Engineer: The target is Fe2+ transport system protein A from Methanosarcinaceae.

Target sequence: MTPPIPLAMVSEGTETKVAGINASRSLADRLKAMGFIEDCPIKVTRDHMGSLIVEISGCKYALGKGMASKILVRPIN

Starting nanobody, numbered sequentially along its chain: QVQLQESGGGLVQPGGSLRLSCAASGTILSLRNMGWYRQAPGKERELVASIRSDGDTFYAESVEGRFTISRDNVKNTLYLQMNSLKPEDTAMYYCRDYKHNSWGQGTQVTVSS

Analyst: The structures and binding effects here are all computed predictions, not measurements.

Engineer: The first trial changes the nanobody's Arg52 to Gln, in CDR2. What does the arginine touch, and how does the mutation fare?

Analyst: Arg52 hydrogen-bonds to the backbone of target Ala8, lies against Met9 and the similarly charged Lys65, and forms a salt bridge with Asp47. With glutamine, predicted affinity is far lower. No reliable binding pose emerges, so I can only infer that the arginine's charge and reach help hold the complex together.

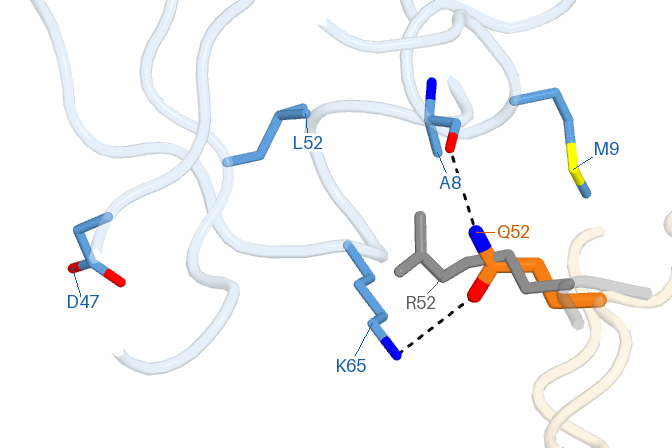
Arg52 to Gln, with the old side chain in gray, the new one in orange, and target Ala8, Met9, Asp47, Leu52 and Lys65 in blue. In every panel, a dashed line is a polar contact in that particular model; the text follows the consensus of the predictions, so the two can differ.

Engineer: What about Tyr98 to Asn, in CDR3?

Analyst: Tyr98 rests on target Ile5, Pro6 and Met9. The mutant ranks worse than the starting design. Asn98 keeps Ile5 and hydrogen-bonds to the Met9 backbone, but the pose shifts, and binder Phe58 leaves target Lys65, Gly66 and Ser69 for Pro6. A small polar group probably covers this hydrophobic patch less well than a ring.

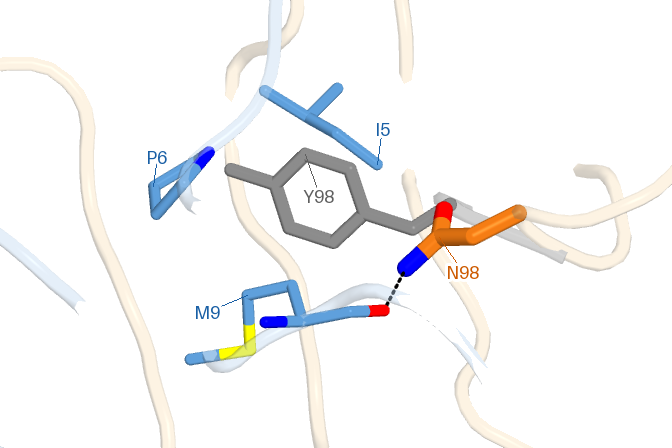
Tyr98 to Asn, beside target Ile5, Pro6 and Met9.

Engineer: In CDR2, Ser50 touches target Met9. What does Ser50 to Glu do?

Analyst: Predicted affinity is lower. Glu50 still meets Met9, but binder Arg45 loses target Pro3, and binder Phe58 loses target Gly66 and Ser69. A larger, charged side chain may be hard to accommodate against methionine.

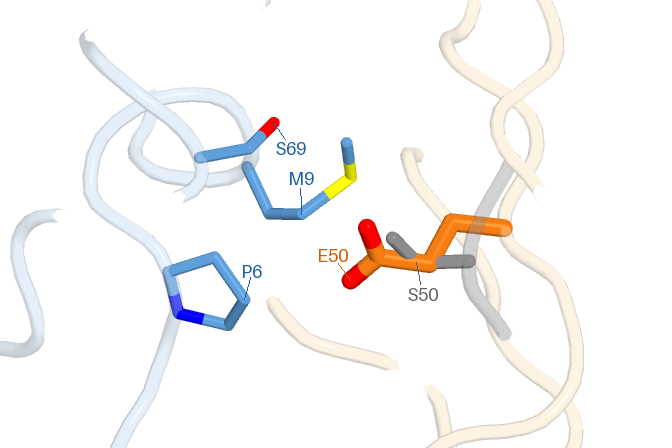
Ser50 to Glu, with target Pro6, Met9 and Ser69.

Engineer: And Asn33 to Ile, in CDR1?

Analyst: Asn33 sits against target Met9 and hydrogen-bonds to its backbone. This variant ranks far worse, and its placement on the target is uncertain. Isoleucine's side chain cannot make that hydrogen bond, and its branched shape may also fit poorly.

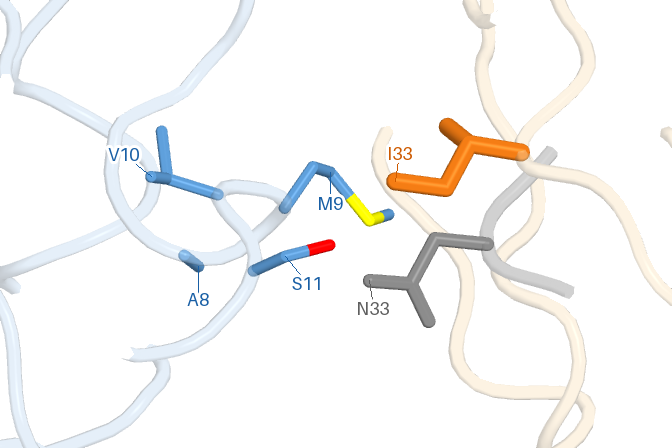
Asn33 to Ile, near target Ala8, Met9, Val10 and Ser11.

Engineer: Asp54 in CDR2 forms a salt bridge with target Lys65. How does Asp54 to Leu compare?

Analyst: Its predicted affinity is much lower, leaving the starting nanobody as the best design so far. There is no dependable pose to inspect, but leucine cannot pair with the lysine's positive charge, which is a likely cost.

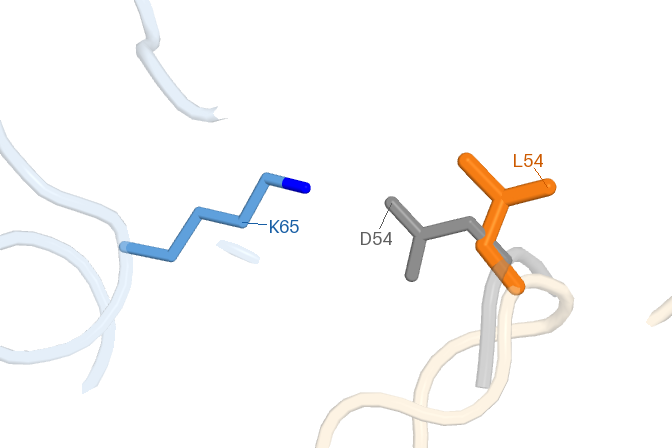
Asp54 to Leu, with target Lys65.

Engineer: Nearby in CDR2, Asp56 only grazes target Lys65. What happens with Asp56 to Trp?

Analyst: It ranks better and becomes the best design so far, so Trp56 is carried forward. The tryptophan lies across target Lys65, Gly66 and Ser69, all helical residues, while binder Phe58 gives up target Met9, Lys65 and Gly66. Glycine has no side chain, so the helix plausibly offers a flat spot for the broad indole ring, bordered by the lysine's hydrocarbon stem.

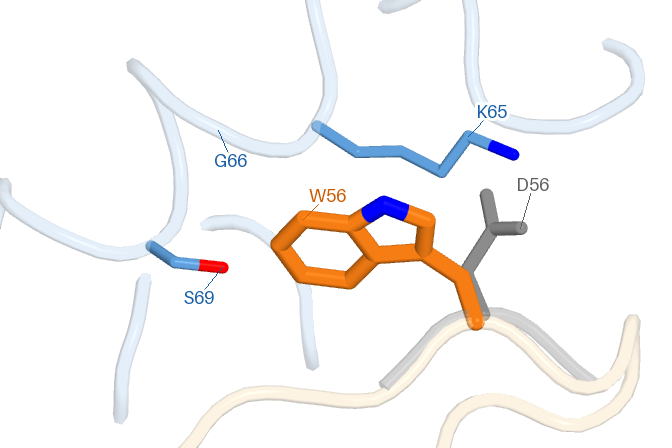
Asp56 to Trp, beside target Lys65, Gly66 and Ser69.

Engineer: With Trp56 in place, what does Arg52 to Gln do?

Analyst: The arginine still engages target Ala8, Met9 and Lys65 and pairs with Asp47. Replacing it leaves predicted affinity far lower than for the best design so far. Again no convincing pose appears, which suggests that the tryptophan's packing cannot make up for the missing arginine.

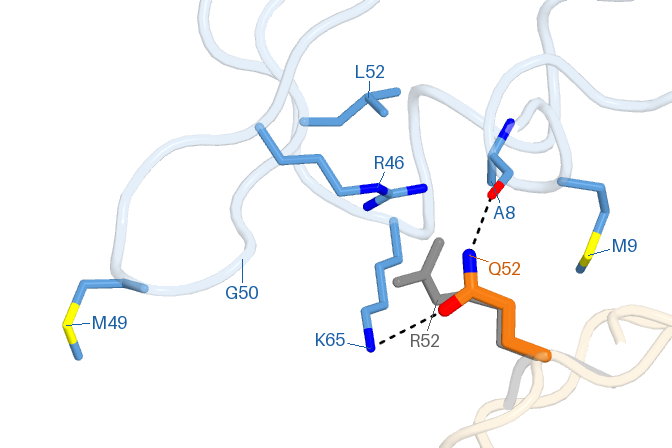
Arg52 to Gln, with target residues including Ala8, Met9, Leu52 and Lys65.

Engineer: The next trial is Tyr98 to Leu, replacing the ring that covers target Ile5, Pro6 and Met9. How does it rank?

Analyst: Far worse. Leu98 reaches Ile5 and Met9 but misses Pro6. Binder Phe58 picks up that proline, yet binder Asn33, Arg45 and Trp56 lose their packing against target Met9, Pro3 and Gly66, respectively. Hydrophobicity alone seems insufficient here, and the ring's size and flat shape probably matter.

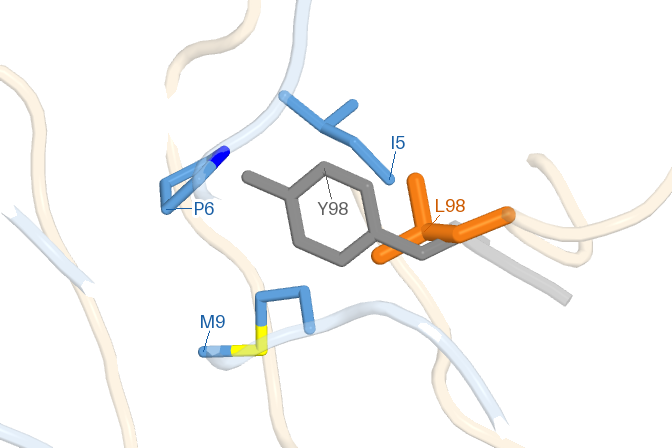
Tyr98 to Leu, with target Ile5, Pro6 and Met9.

Engineer: And Tyr98 to Gln, over that same patch?

Analyst: Predicted affinity is much lower here too. Gln98 touches target Ile5 and Val10, leaving Pro6 and Met9. Binder Tyr37 and Phe58 gain some packing, but binder Arg96 loses its hydrogen bond to target Pro3, and Trp56 loses target Gly66. The tyrosine may help seat the surrounding interface as well as making its own contacts.

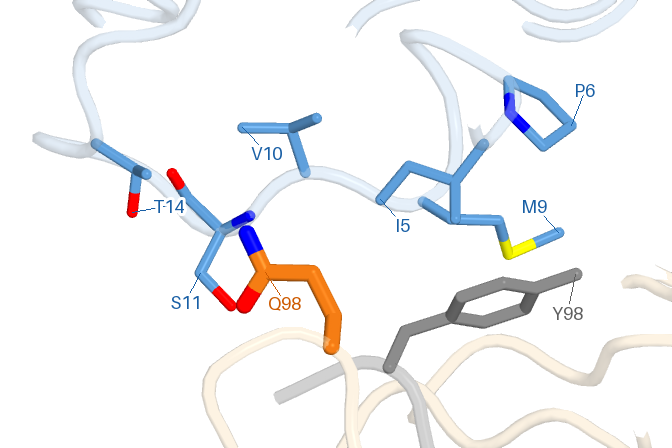
Tyr98 to Gln, with target residues including Ile5, Pro6, Met9 and Val10.

Engineer: What about Arg96 to Asn, also in CDR3?

Analyst: In the best design so far, Arg96 hydrogen-bonds to the backbone of target Pro3 and leans on Ile5. The mutation ranks worse. Asn96 makes no lasting contact with the target, probably because it is too short to reach this N-terminal loop.

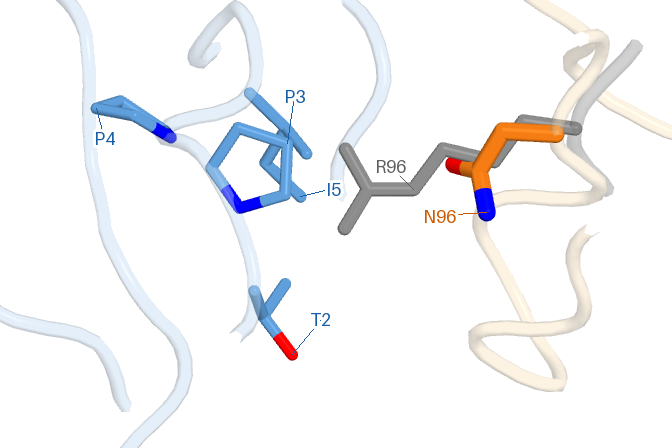
Arg96 to Asn, near target Thr2, Pro3, Pro4 and Ile5.

Engineer: Back in CDR2, Asp54 to Tyr replaces the salt-bridge partner of target Lys65. What is the result?

Analyst: A far lower predicted affinity. Tyr54 finds no consistent partner, and binder Trp56 loses target Ser69. The ring apparently supplies nothing in exchange for the charge pair, even though an aromatic residue helps just two positions away.

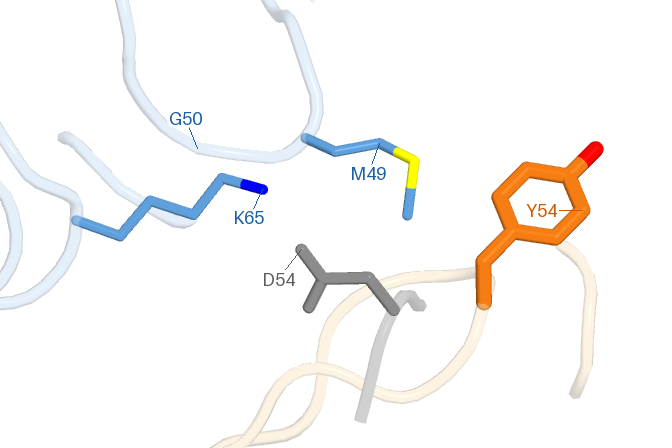
Asp54 to Tyr, with target Met49, Gly50 and Lys65.

Engineer: How does Tyr98 to Asp fare, where the tyrosine meets target Ile5, Pro6 and Met9?

Analyst: It ranks much worse. Asp98 trades all that packing for a hydrogen bond to target Ser11. As with glutamine, binder Arg96 loses its bond to target Pro3, and Trp56 loses target Gly66. A short, charged side chain is likely a poor match for this nonpolar surface.

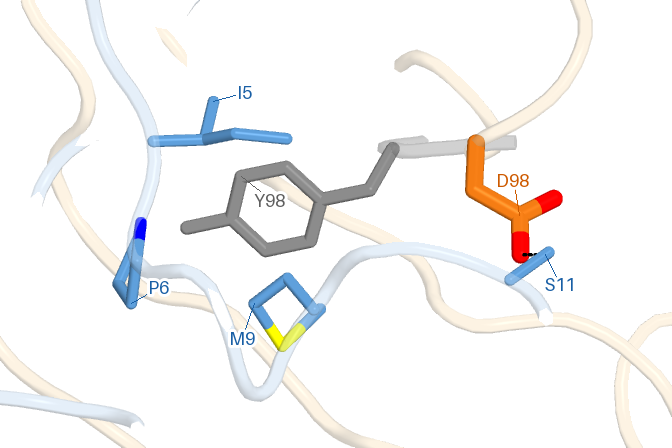
Tyr98 to Asp, beside target Ile5, Pro6, Met9 and Ser11.

Engineer: Its CDR3 neighbor Lys99 just brushes target Ser11. What does Lys99 to Thr change?

Analyst: Predicted affinity is essentially unchanged, and the best design so far keeps its lysine. Threonine has the same marginal contact with Ser11, suggesting that neither side chain contributes much at this edge of the interface.

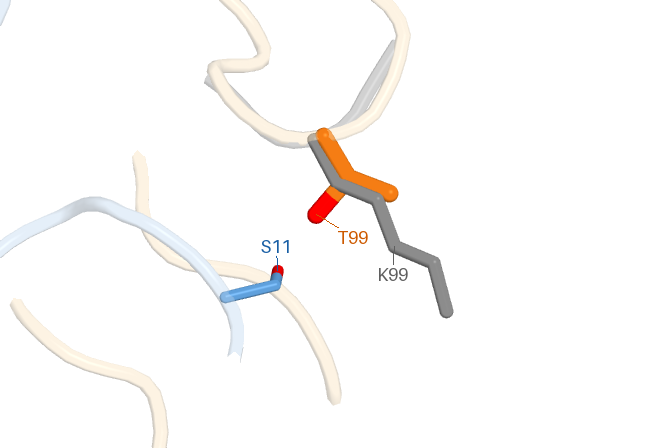
Lys99 to Thr, with target Ser11.

Engineer: Asp54 to Lys reverses the charge on the residue paired with target Lys65. Where does that rank?

Analyst: Far worse than the best design so far. The salt bridge is gone, and Lys54 makes only glancing contact with target Asp47. Repulsion from Lys65 may contribute, but leucine and tyrosine also rank far worse, so the simplest shared explanation is the loss of the negative charge.

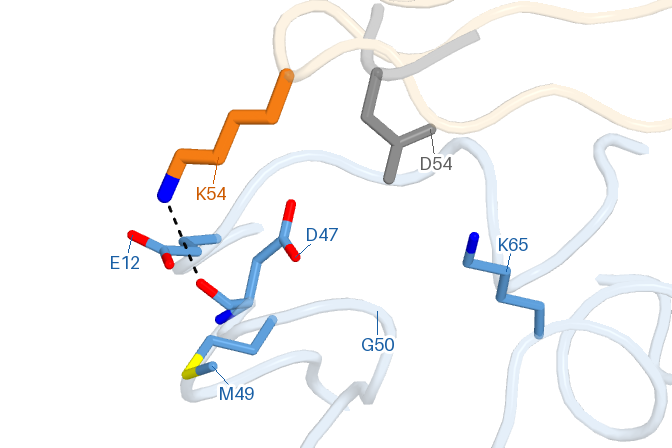
Asp54 to Lys, with target residues including Asp47, Met49, Gly50 and Lys65.

Engineer: What about Phe58 to Met, in CDR2?

Analyst: With Trp56 present, Phe58 touches only Ser69 on the target. Methionine gives a far higher predicted affinity, and this becomes the best design so far, carrying both Trp56 and Met58. Met58 keeps Ser69 and adds target Pro6 and Met9. Its flexible, nonpolar chain can probably settle between the target's loop and helices where a rigid ring beside the tryptophan cannot. Whether it would help without Trp56 is untested.

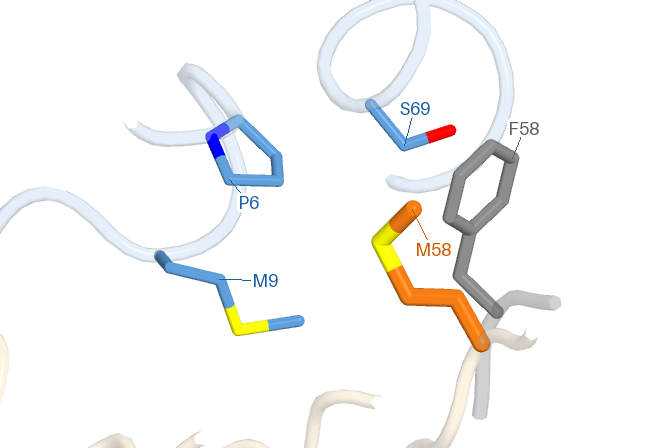
Phe58 to Met, beside target Pro6, Met9 and Ser69.

Engineer: On that design, Ser50 still lies against target Met9. What follows from Ser50 to Asp?

Analyst: The design ranks worse. Asp50 retains Met9, but binder Leu47 and Met58 both lose target Pro6, and binder Tyr37 loses a hydrogen bond to the backbone of target Pro4. Together with the glutamate trial, this suggests that a bulkier, acidic group here disturbs nearby packing, though size and charge cannot be separated.

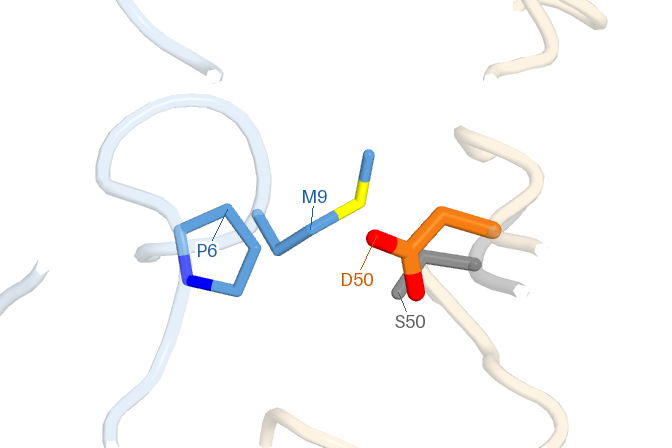
Ser50 to Asp, with target Pro6 and Met9.

Engineer: And Arg52 to Gln with both Trp56 and Met58 present?

Analyst: The arginine has its familiar contacts with target Ala8, Met9, Asp47 and Lys65. Once more, predicted affinity is far lower with glutamine. This time there is a pose to read: Gln52 keeps the Ala8 backbone bond and the packing against Met9 and Lys65, and even hydrogen-bonds to Lys65. What it lacks is the salt bridge to Asp47, making that the likeliest reason arginine is favored in every background tried.

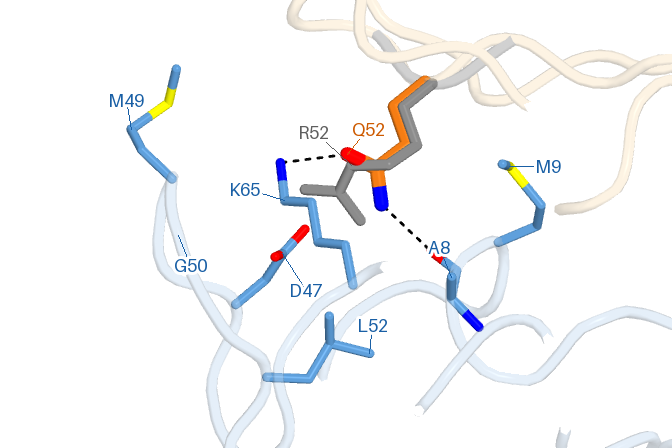
Arg52 to Gln, with target residues including Ala8, Met9, Asp47 and Lys65.

Engineer: Which design is best overall?

Analyst: The one combining Asp56 to Trp with Phe58 to Met. It ranks far better than the starting nanobody, and its interface is predicted with confidence.

Final sequence: QVQLQESGGGLVQPGGSLRLSCAASGTILSLRNMGWYRQAPGKERELVASIRSDGWTMYAESVEGRFTISRDNVKNTLYLQMNSLKPEDTAMYYCRDYKHNSWGQGTQVTVSS

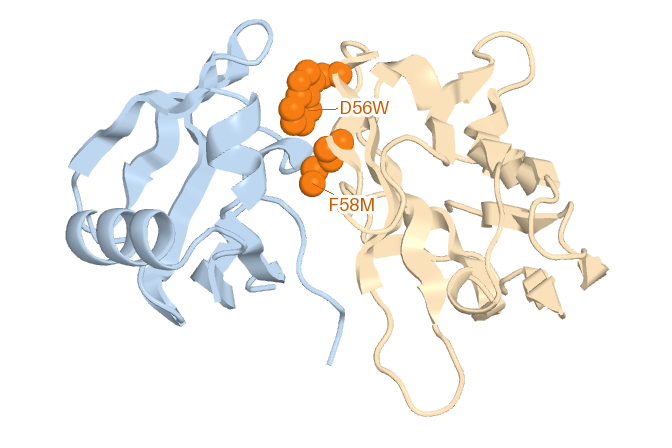
The whole final complex, with the target in pale blue, the binder in pale orange, and the changed side chains, Trp56 and Met58, as orange spheres.

Engineer: So what does this target want from a binder?

Analyst: The predictions favor well-shaped nonpolar cover over target Ile5, Pro6 and Met9, supplied by the ring of binder Tyr98 and the flexible chain of Met58. They also favor a broad aromatic, binder Trp56, on the target helix at Lys65, Gly66 and Ser69.

Around that packing, they favor opposite charges in pairs: binder Arg52 with target Asp47, and binder Asp54 with target Lys65. Binder Asn33 and the long Arg96 add hydrogen bonds to the target backbone at Met9 and Pro3. Framework residues Tyr37, Arg45, Leu47 and Trp103 cradle the target's proline-rich N-terminal loop, although no trial changes them.

The predictions argue against removing either charge pair, putting smaller nonaromatic residues at binder position 98, giving up the backbone bonds at 33 and 96, or replacing the small, neutral Ser50 with an acid.